Side-chain recognition between a nanobody and a DUF2917 protein

The target was a DUF2917 domain-containing protein from Aquabacterium sp., or possibly one domain of it.

Target sequence: MPTPSWHCLPSGGVLRLSLRQGEVLLVRRGRLWLTREGDAVDHLLEAGRGHVSTCAESVVVEAVGAQPCGFERHSVCAVAGSGVVSAAGRG

The binder was a nanobody (VHH) of 120 residues, numbered here sequentially along the chain rather than by an antibody scheme.

Starting sequence: QVQLQESGGGLVQAGGSLRLSCAASGRTSNIFLMAWFRQTPGKEREFVAAITWEDDQTLYADSVKGRLTISRGNAKNTVSLQMNVLKPDDTAVYYCAALSFSEYSSEWYWGQGTQVTVSS

The predicted pose of the binder on its target:
Amino acid sequence: MPTPSWHCLPSGGVLRLSLRQGEVLLVRRGRLWLTREGDAVDHLLEAGRGHVSTCAESVVVEAVGAQPCGFERHSVCAVAGSGVVSAAGRG
Amino acid sequence: QVQLQESGGGLVQAGGSLRLSCAASGRTSNIFLMAWFRQTPGKEREFVAAITWEDDQTLYADSVKGRLTISRGNAKNTVSLQMNVLKPDDTAVYYCAALSFSEYSSEWYWGQGTQVTVSS
Repeated sequence: MPTPSWHCLPSGGVLRLSLRQGEVLLVRRGRLWLTREGDAVDHLLEAGRGHVSTCAESVVVEAVGAQPCGFERHSVCAVAGSGVVSAAGRG
Repeated sequence: QVQLQESGGGLVQAGGSLRLSCAASGRTSNIFLMAWFRQTPGKEREFVAAITWEDDQTLYADSVKGRLTISRGNAKNTVSLQMNVLKPDDTAVYYCAALSFSEYSSEWYWGQGTQVTVSS
């Protein structure tokens, strides 16, 4: 298996993810609708776009449009080995 | 592939400031984020800061929060790490890294590192 985890959601497929601080979702194909718990703003991620978690969070992702969605899940902290990644939001 | 070149390291007194730069070259069109890591002898490389390429979202390790600032550099495909109120504990080799994606998967690329030494 590749080091980042690969996910494929059929059109209309929904998945809940528990993301740690410093985790990255990278959309490779299709479109992903991302909803963060406790956040009023939804995010539409096209292929080539992604999401970085600045804190531990739960998100719901949905493959939208007629095509399935393929995305990768990476961790910045896992690449670095040890070390705690701290939240720093958009400025 | 992506090549990364760090610059700006050196010797500085405690409480001082330093600005590191990293220039990316090669196949840079698919960079998702760039980051700084650091390593002291005998320890594992640790995350310092990251910035996303498209929307400049930033992320910092707790140990550097409020003192170090990552930003896009003035030159094309460049990031900077502004380092303020430096402490002897900040002494390390600082590495630039980039997360980019290939035709089939995402890959991390690394620079050669630049030494930062903070004296008391």

The site on the target lay largely on strands, where nonpolar Val24, Leu26 and Val52 were accompanied by polar Arg28, Arg49, Glu72 and His74. Loops contributed Gln21, Thr54, Val76 and Val79. All structures and binding outcomes below were computed, and none was measured. Every substitution was made in the binder, and each variant was compared with the parent sequence, meaning the best design up to that point.

Introducing leucine 33 to proline in CDR1 brought a decline in predicted binding. Leu33 had only grazed the target's Val24 and Val76, whereas proline settled against Val24 and the binder moved on the site. Proline restricts the backbone and lacks an amide hydrogen, so the closer contact may have come at the cost of loop shape.

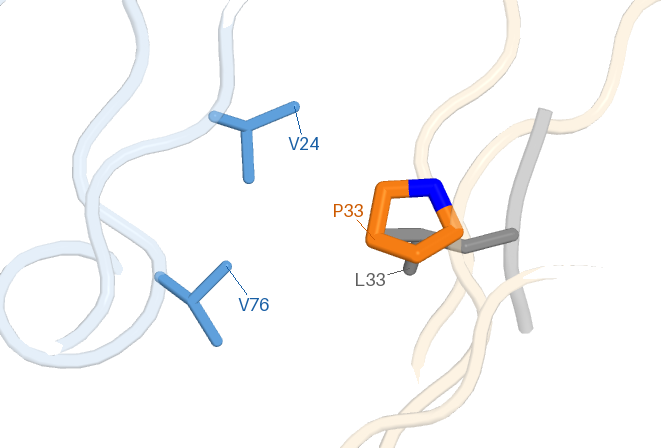
Leucine 33 to proline near the target's Val24 and Val76, with the old side chain gray, the new one orange and target residues blue. These views use one predicted model apiece and draw its polar contacts as dashes; the description keeps to bonds found in a majority of the models.

With threonine 52 to tyrosine, glutamine 57 to aspartate and tryptophan 108 to phenylalanine, the binder was predicted to hold the target less firmly. In the parent, Thr52 of CDR2 had rested on the target's Val52, Gln57 had skimmed Val52 and Thr54, and Trp108 of CDR3 had covered Val76 and Val79. The variant could not be placed reliably, leaving no new contacts to interpret.

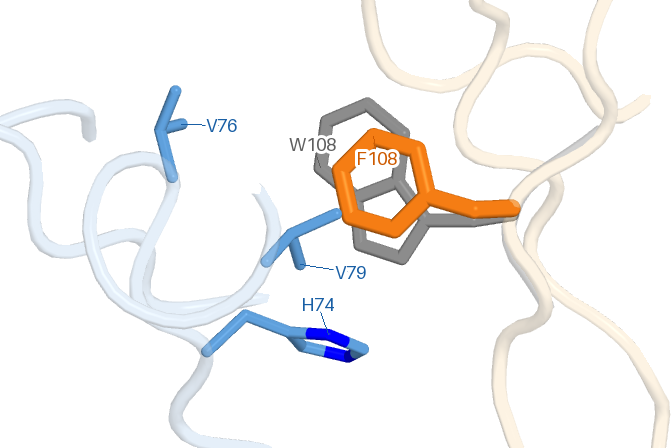
Tryptophan 108 to phenylalanine, overlaid on the parent's pose, with the target's His74, Val76 and Val79.

Leucine 99 to methionine in CDR3 had no expected effect on affinity. Both side chains lay against the target's His74, and their similar size and nonpolar character probably made them interchangeable there. The parent was retained.

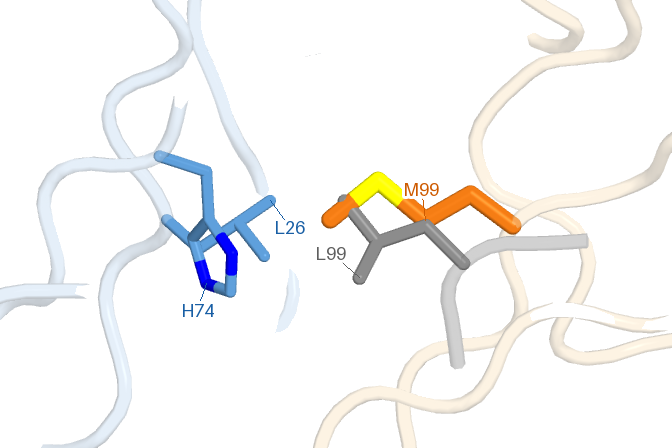
Leucine 99 to methionine beside the target's Leu26 and His74.

The combination of phenylalanine 32 to serine, aspartate 55 to glutamine and leucine 59 to methionine was computed to be strongly destabilizing for binding. Phe32 of CDR1 had spread over the target's Val24, Leu26, Gly50 and Val52. In CDR2, Leu59 had met the target's Gln21 and Thr54, while Asp55 had no lasting partner. No dependable binding arrangement emerged. Exchanging a broad aromatic ring for a small polar group was a plausible cause, although that change was not isolated.

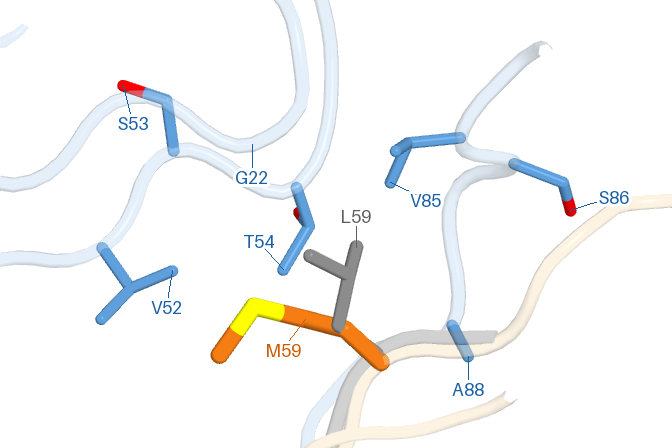
Leucine 59 to methionine, overlaid on the parent's pose, with target residues including Gly22, Val52, Ser53 and Thr54.

A variant carrying glutamate 54 to aspartate and leucine 99 to glycine was predicted to bind more weakly than the parent. Glu54 in CDR2 had hardly reached the target's Arg49, and the shorter aspartate formed a salt bridge with it. Gly99, however, gave up the contact with the target's His74. As the binder repositioned, Trp110 gained the target's Ala80, but Phe32 left Gly50 and Val52, and Trp108 left Val76. The lost packing apparently outweighed the new ion pair.

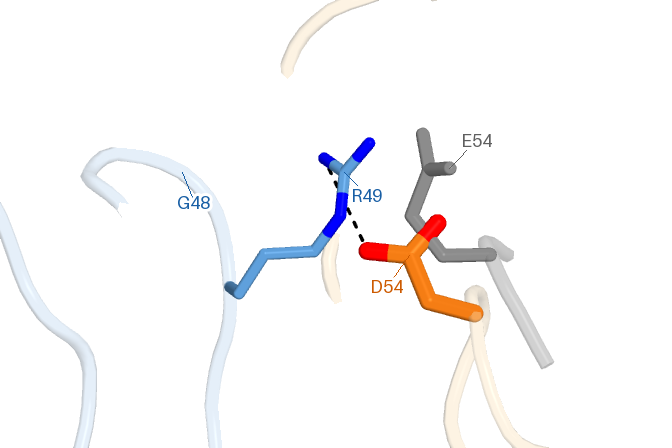
Glutamate 54 to aspartate beside the target's Gly48 and Arg49.

The aspartate 55 to isoleucine variant was expected to keep the affinity of the parent, and was not adopted. Neither residue engaged the target steadily, which probably explained why an acid could be exchanged for a hydrocarbon with so little consequence.

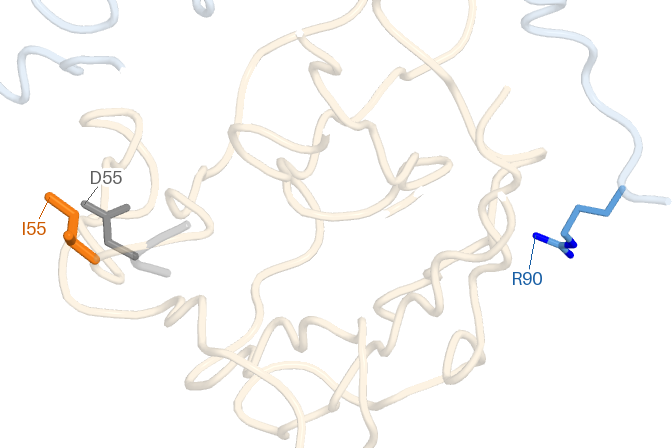
Aspartate 55 to isoleucine, shown with the target's Arg90.

Introducing threonine 52 to tryptophan, glutamine 57 to tryptophan and threonine 58 to serine produced a steep decline in predicted binding. Thr52 had sat on the target's Val52, with Gln57 and Thr58 at the fringe of the target's Thr54. The position of the variant on the target was uncertain. Both variants with an aromatic residue at binder position 52 had now behaved this way, suggesting limited room, though each carried other substitutions.

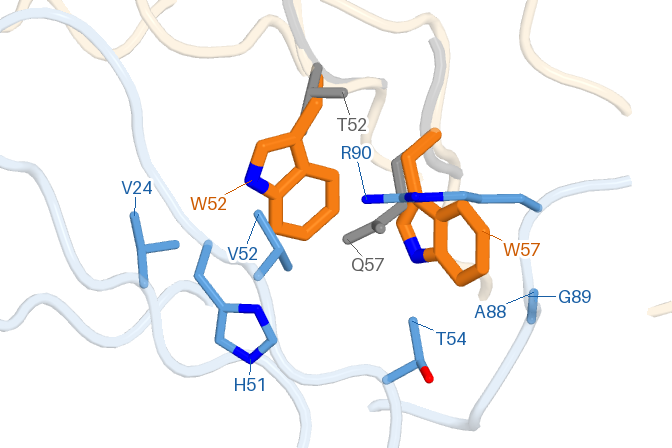
Threonine 52 and glutamine 57 to tryptophan, overlaid on the parent's pose, with target residues including Val24, His51, Val52 and Thr54.

With glutamine 57 to lysine and tryptophan 108 to phenylalanine, the modelled binder held the target more firmly, and this variant became the parent sequence. Lysine lay against the target's Thr54, which glutamine had only brushed, while phenylalanine preserved the contacts with Val76 and Val79. The binder adjusted its seating: Leu59 left the target's Thr54, Leu99 reached Leu26, and Ser106 gained a backbone hydrogen bond to Glu72. Neither substitution could be credited alone, but Phe108 was evidently tolerable, which pointed to the CDR2 changes in the earlier variant that contained it.

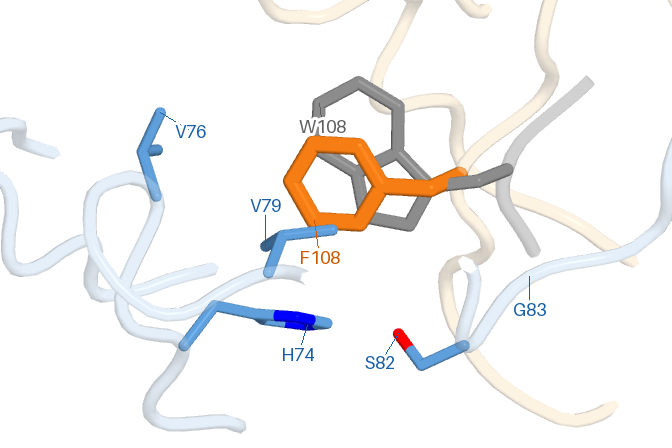
Tryptophan 108 to phenylalanine among target residues including His74, Val76 and Val79.

The computed effect of serine 102 to glycine in CDR3 was beneficial, and the substitution was carried forward. Both residues made a backbone hydrogen bond to the target's Arg28, so the contacts did not explain the gain. Glycine permits backbone angles that are costly for other residues and may have eased the turn of the loop.

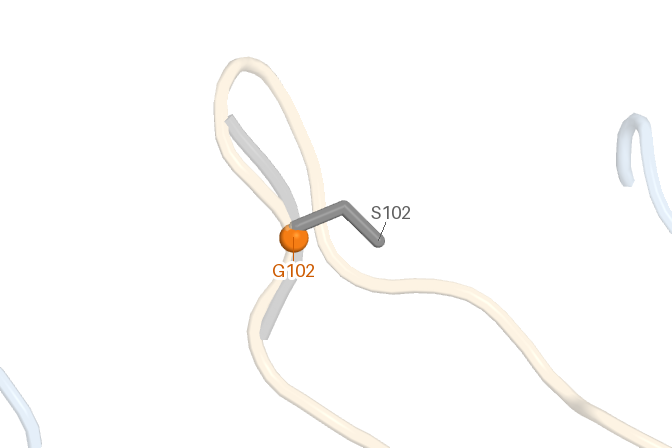
Serine 102 to glycine, with no target residue near enough to be drawn.

Leucine 99 to glycine together with serine 106 to alanine was predicted to destabilize binding severely. In the current parent, Leu99 touched the target's Val24, Leu26 and His74, and Ser106 of CDR3 hydrogen bonded to Arg28 and Glu72. Glycine kept none of that packing, and alanine, lacking the hydroxyl, merely leaned on the target's His74. The binder shifted, bringing Leu59 onto the target's Thr54 and Phe108 onto Val79 but drawing Phe32 off Gly50 and His51. Either the nonpolar or the polar loss could have mattered.

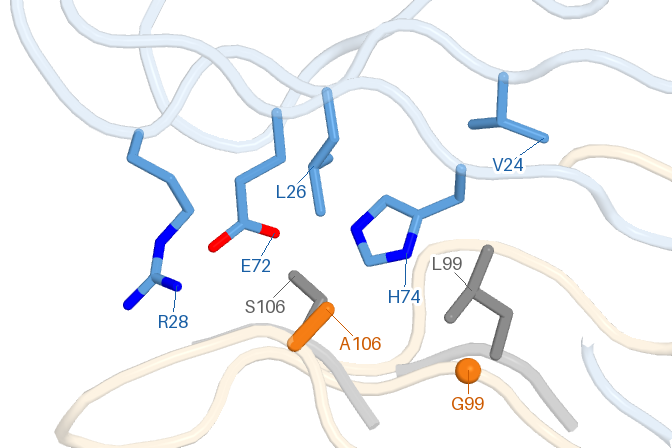
Serine 106 to alanine and leucine 99 to glycine with the target's Val24, Leu26, Arg28, Glu72 and His74.

A variant with phenylalanine 32 to glycine and serine 105 to glycine bound far more weakly than the parent in the model. The ring of Phe32 had spanned the target's Val24, Leu26, Gly50, His51 and Val52, and glycine replaced none of this. Position 105 in CDR3 traded contact with the target's Trp6 for a faint approach to Arg28 and Glu72. In the altered arrangement, Phe101 also lost the target's Arg49, and Ser106 its bond to Arg28. Removal of the ring was again the likelier cause, though still confounded.

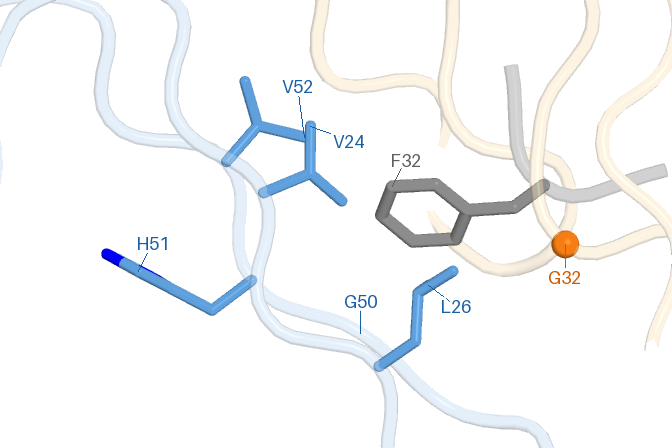
Phenylalanine 32 to glycine over the target's Val24, Leu26, Gly50, His51 and Val52.

The serine 106 to lysine variant was expected to lose much of its affinity. Serine had hydrogen bonded to the target's Arg28 and Glu72, whereas lysine found no stable partner. The binder was displaced, with Phe32 losing the target's Val52 and Phe101 losing Arg49. Although lysine might in principle have paired with the glutamate, it was probably too long for the space, and its charge ill suited to the arginine. This single substitution showed how sensitive the position was.

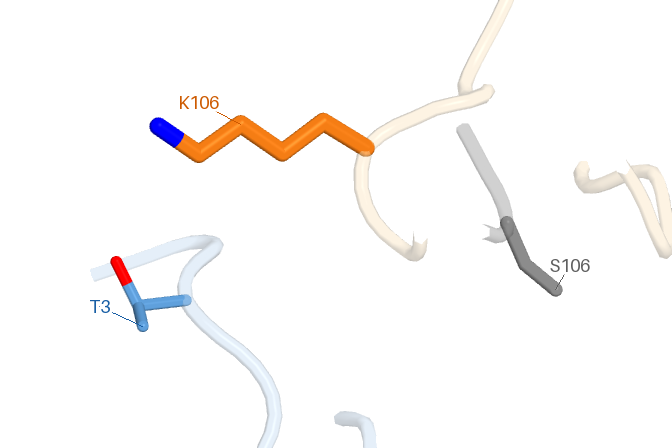
Serine 106 to lysine, with the parent overlaid on the variant's pose and the target's Thr3 drawn.

Introducing phenylalanine 101 to leucine in CDR3 led to a decline in computed binding. The ring had covered the target's Leu26, Gly48 and Arg49; leucine kept Leu26 but met Arg28 instead of the others. Leu59 picked up the target's Gln21 and Thr54, while Phe32, Leu33 and Leu99 lost His51, Val76 and Val24, respectively. A flat ring lies well over glycine and along arginine, and a branched chain seemed a poorer match.

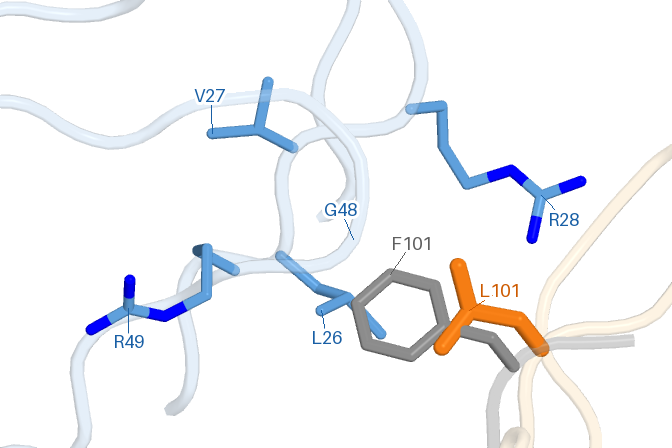
Phenylalanine 101 to leucine with the target's Leu26, Val27, Arg28, Gly48 and Arg49.

With glutamate 103 to tyrosine and tyrosine 104 to glutamine, both in CDR3, the binder was predicted to hold the target about as firmly, and the parent stood. Position 103 kept its backbone hydrogen bond to the target's Arg28. Gln104 added another, where tyrosine had only skirted Trp6, Arg28 and Glu72. Bonding through the main chain may have explained the tolerance for such different side chains.

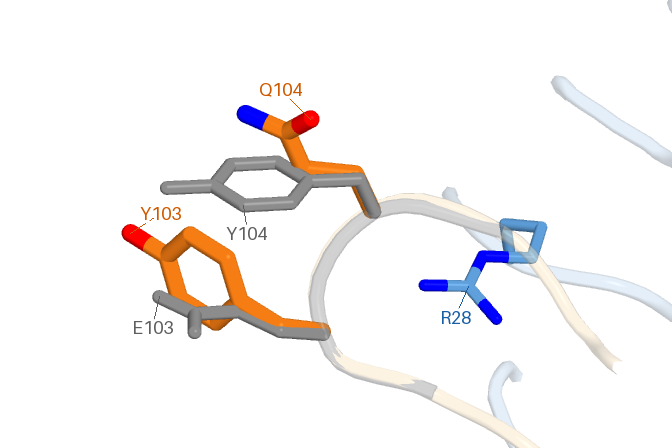
Tyrosine 104 to glutamine and glutamate 103 to tyrosine near the target's Arg28.

The modelled effect of glycine 102 to asparagine, glutamate 103 to arginine and tyrosine 104 to tryptophan was strongly detrimental. Asn102 retained the backbone bond to the target's Arg28, but Arg103 lost its own, and Trp104 made only marginal contact. Phe108 gained the target's Val79, yet Leu99 came away from Val24, Leu26 and His74. Loss of glycine's flexibility, repulsion between arginines and added bulk could each have distorted the loop.

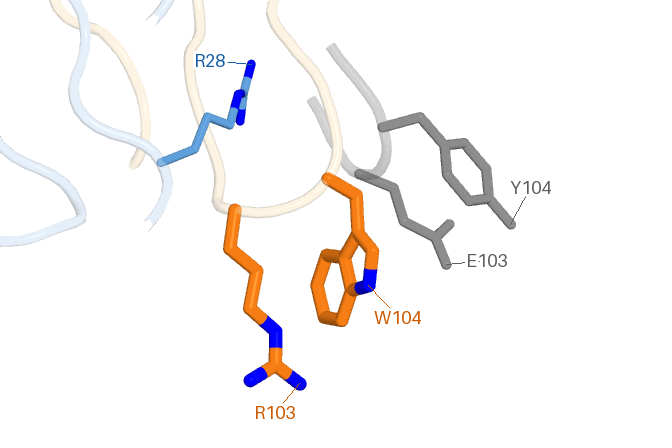
Glutamate 103 to arginine and tyrosine 104 to tryptophan near the target's Arg28, with the parent overlaid on the variant's pose.

Glutamate 54 to aspartate, tyrosine 104 to isoleucine and serine 105 to lysine were together predicted to stabilize binding, and all three entered the parent sequence. Asp54 came loosely toward the target's Arg49, without the salt bridge seen before. Ile104 formed a backbone hydrogen bond to Arg28 that tyrosine had lacked, and Lys105 hovered near Arg28 and Glu72, giving up serine's contact with Trp6. The binder resettled with Phe108 on the target's Val79. Since Gln104 had made a similar bond without a net gain, that bond alone was an incomplete explanation.

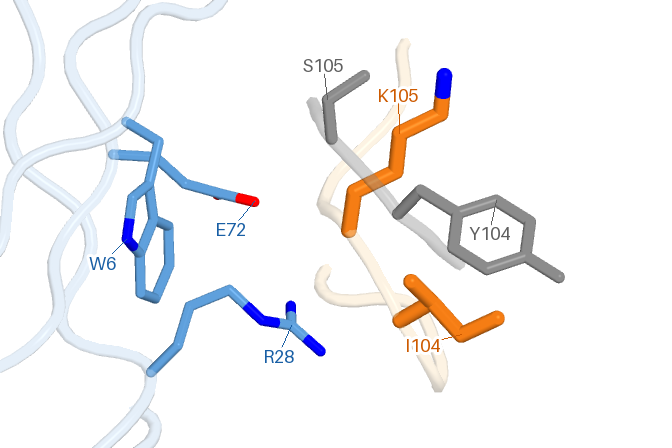
Tyrosine 104 to isoleucine and serine 105 to lysine with the target's Trp6, Arg28 and Glu72.

A variant with aspartate 56 to glycine in CDR2 was computed to bind about as strongly as the parent and was not retained. Neither residue had a persistent target contact, and a new contact between Leu59 and the target's Gln21 brought no evident advantage.

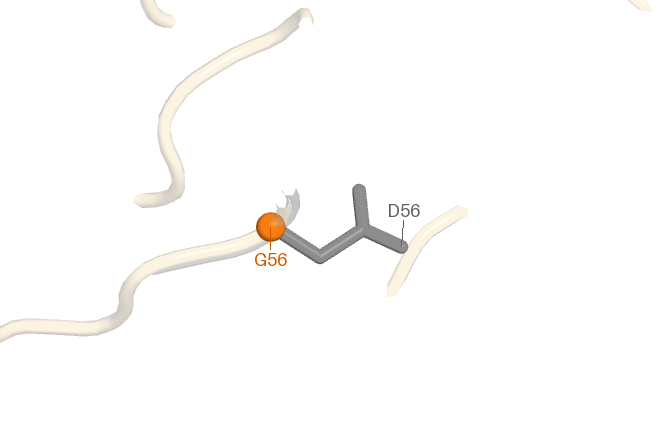
Aspartate 56 to glycine, with the parent overlaid on the variant's pose and no target residue near enough to be drawn.

The best design overall thus carried Asp54, Lys57, Gly102, Ile104, Lys105 and Phe108. It was predicted to bind far better than the starting sequence, with a confidently modelled interface.

Final sequence: QVQLQESGGGLVQAGGSLRLSCAASGRTSNIFLMAWFRQTPGKEREFVAAITWDDDKTLYADSVKGRLTISRGNAKNTVSLQMNVLKPDDTAVYYCAALSFGEIKSEFYWGQGTQVTVSS

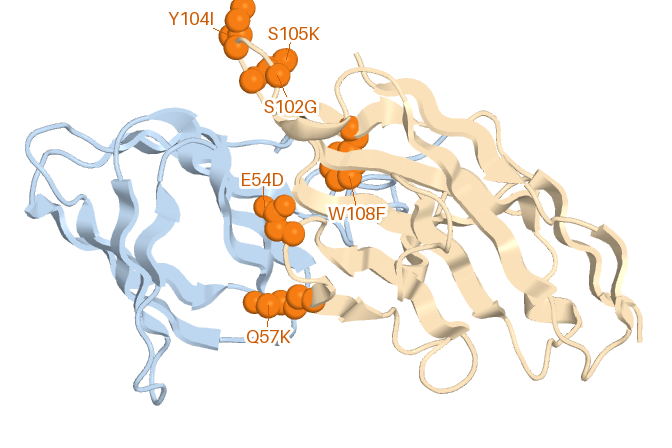
The final complex, with the target pale blue, the binder pale orange and the side chains that differ from the start as orange spheres.

The predictions favored a binder that covered the target's nonpolar strand surface with large side chains: aromatic Phe32 over Val24, Leu26 and Gly50 to Val52, aromatic Phe101 over Leu26, Gly48 and Arg49, and leucine or possibly methionine at position 99 against His74. Phe108, aided by Leu33 and the framework's Phe37, Phe47 and Trp110, covered the target's Val76 and Val79. At the polar edge, the predictions favored glycine at binder position 102, a main chain from 102 to 104 able to hydrogen bond to the target's Arg28, and a small hydroxyl side chain at 106 engaging Arg28 and Glu72. In CDR2, compact Thr52 suited the target's Val52 and Lys57 lay along Thr54, while positions 55 and 56 were permissive.

Single substitutions argued against proline at binder position 33, leucine at 101 and lysine at 106. With less certainty, because the evidence came from combined changes, the predictions also disfavored very small residues at 32 or 99, aromatic bulk at 52, and asparagine, arginine and tryptophan together at 102 to 104.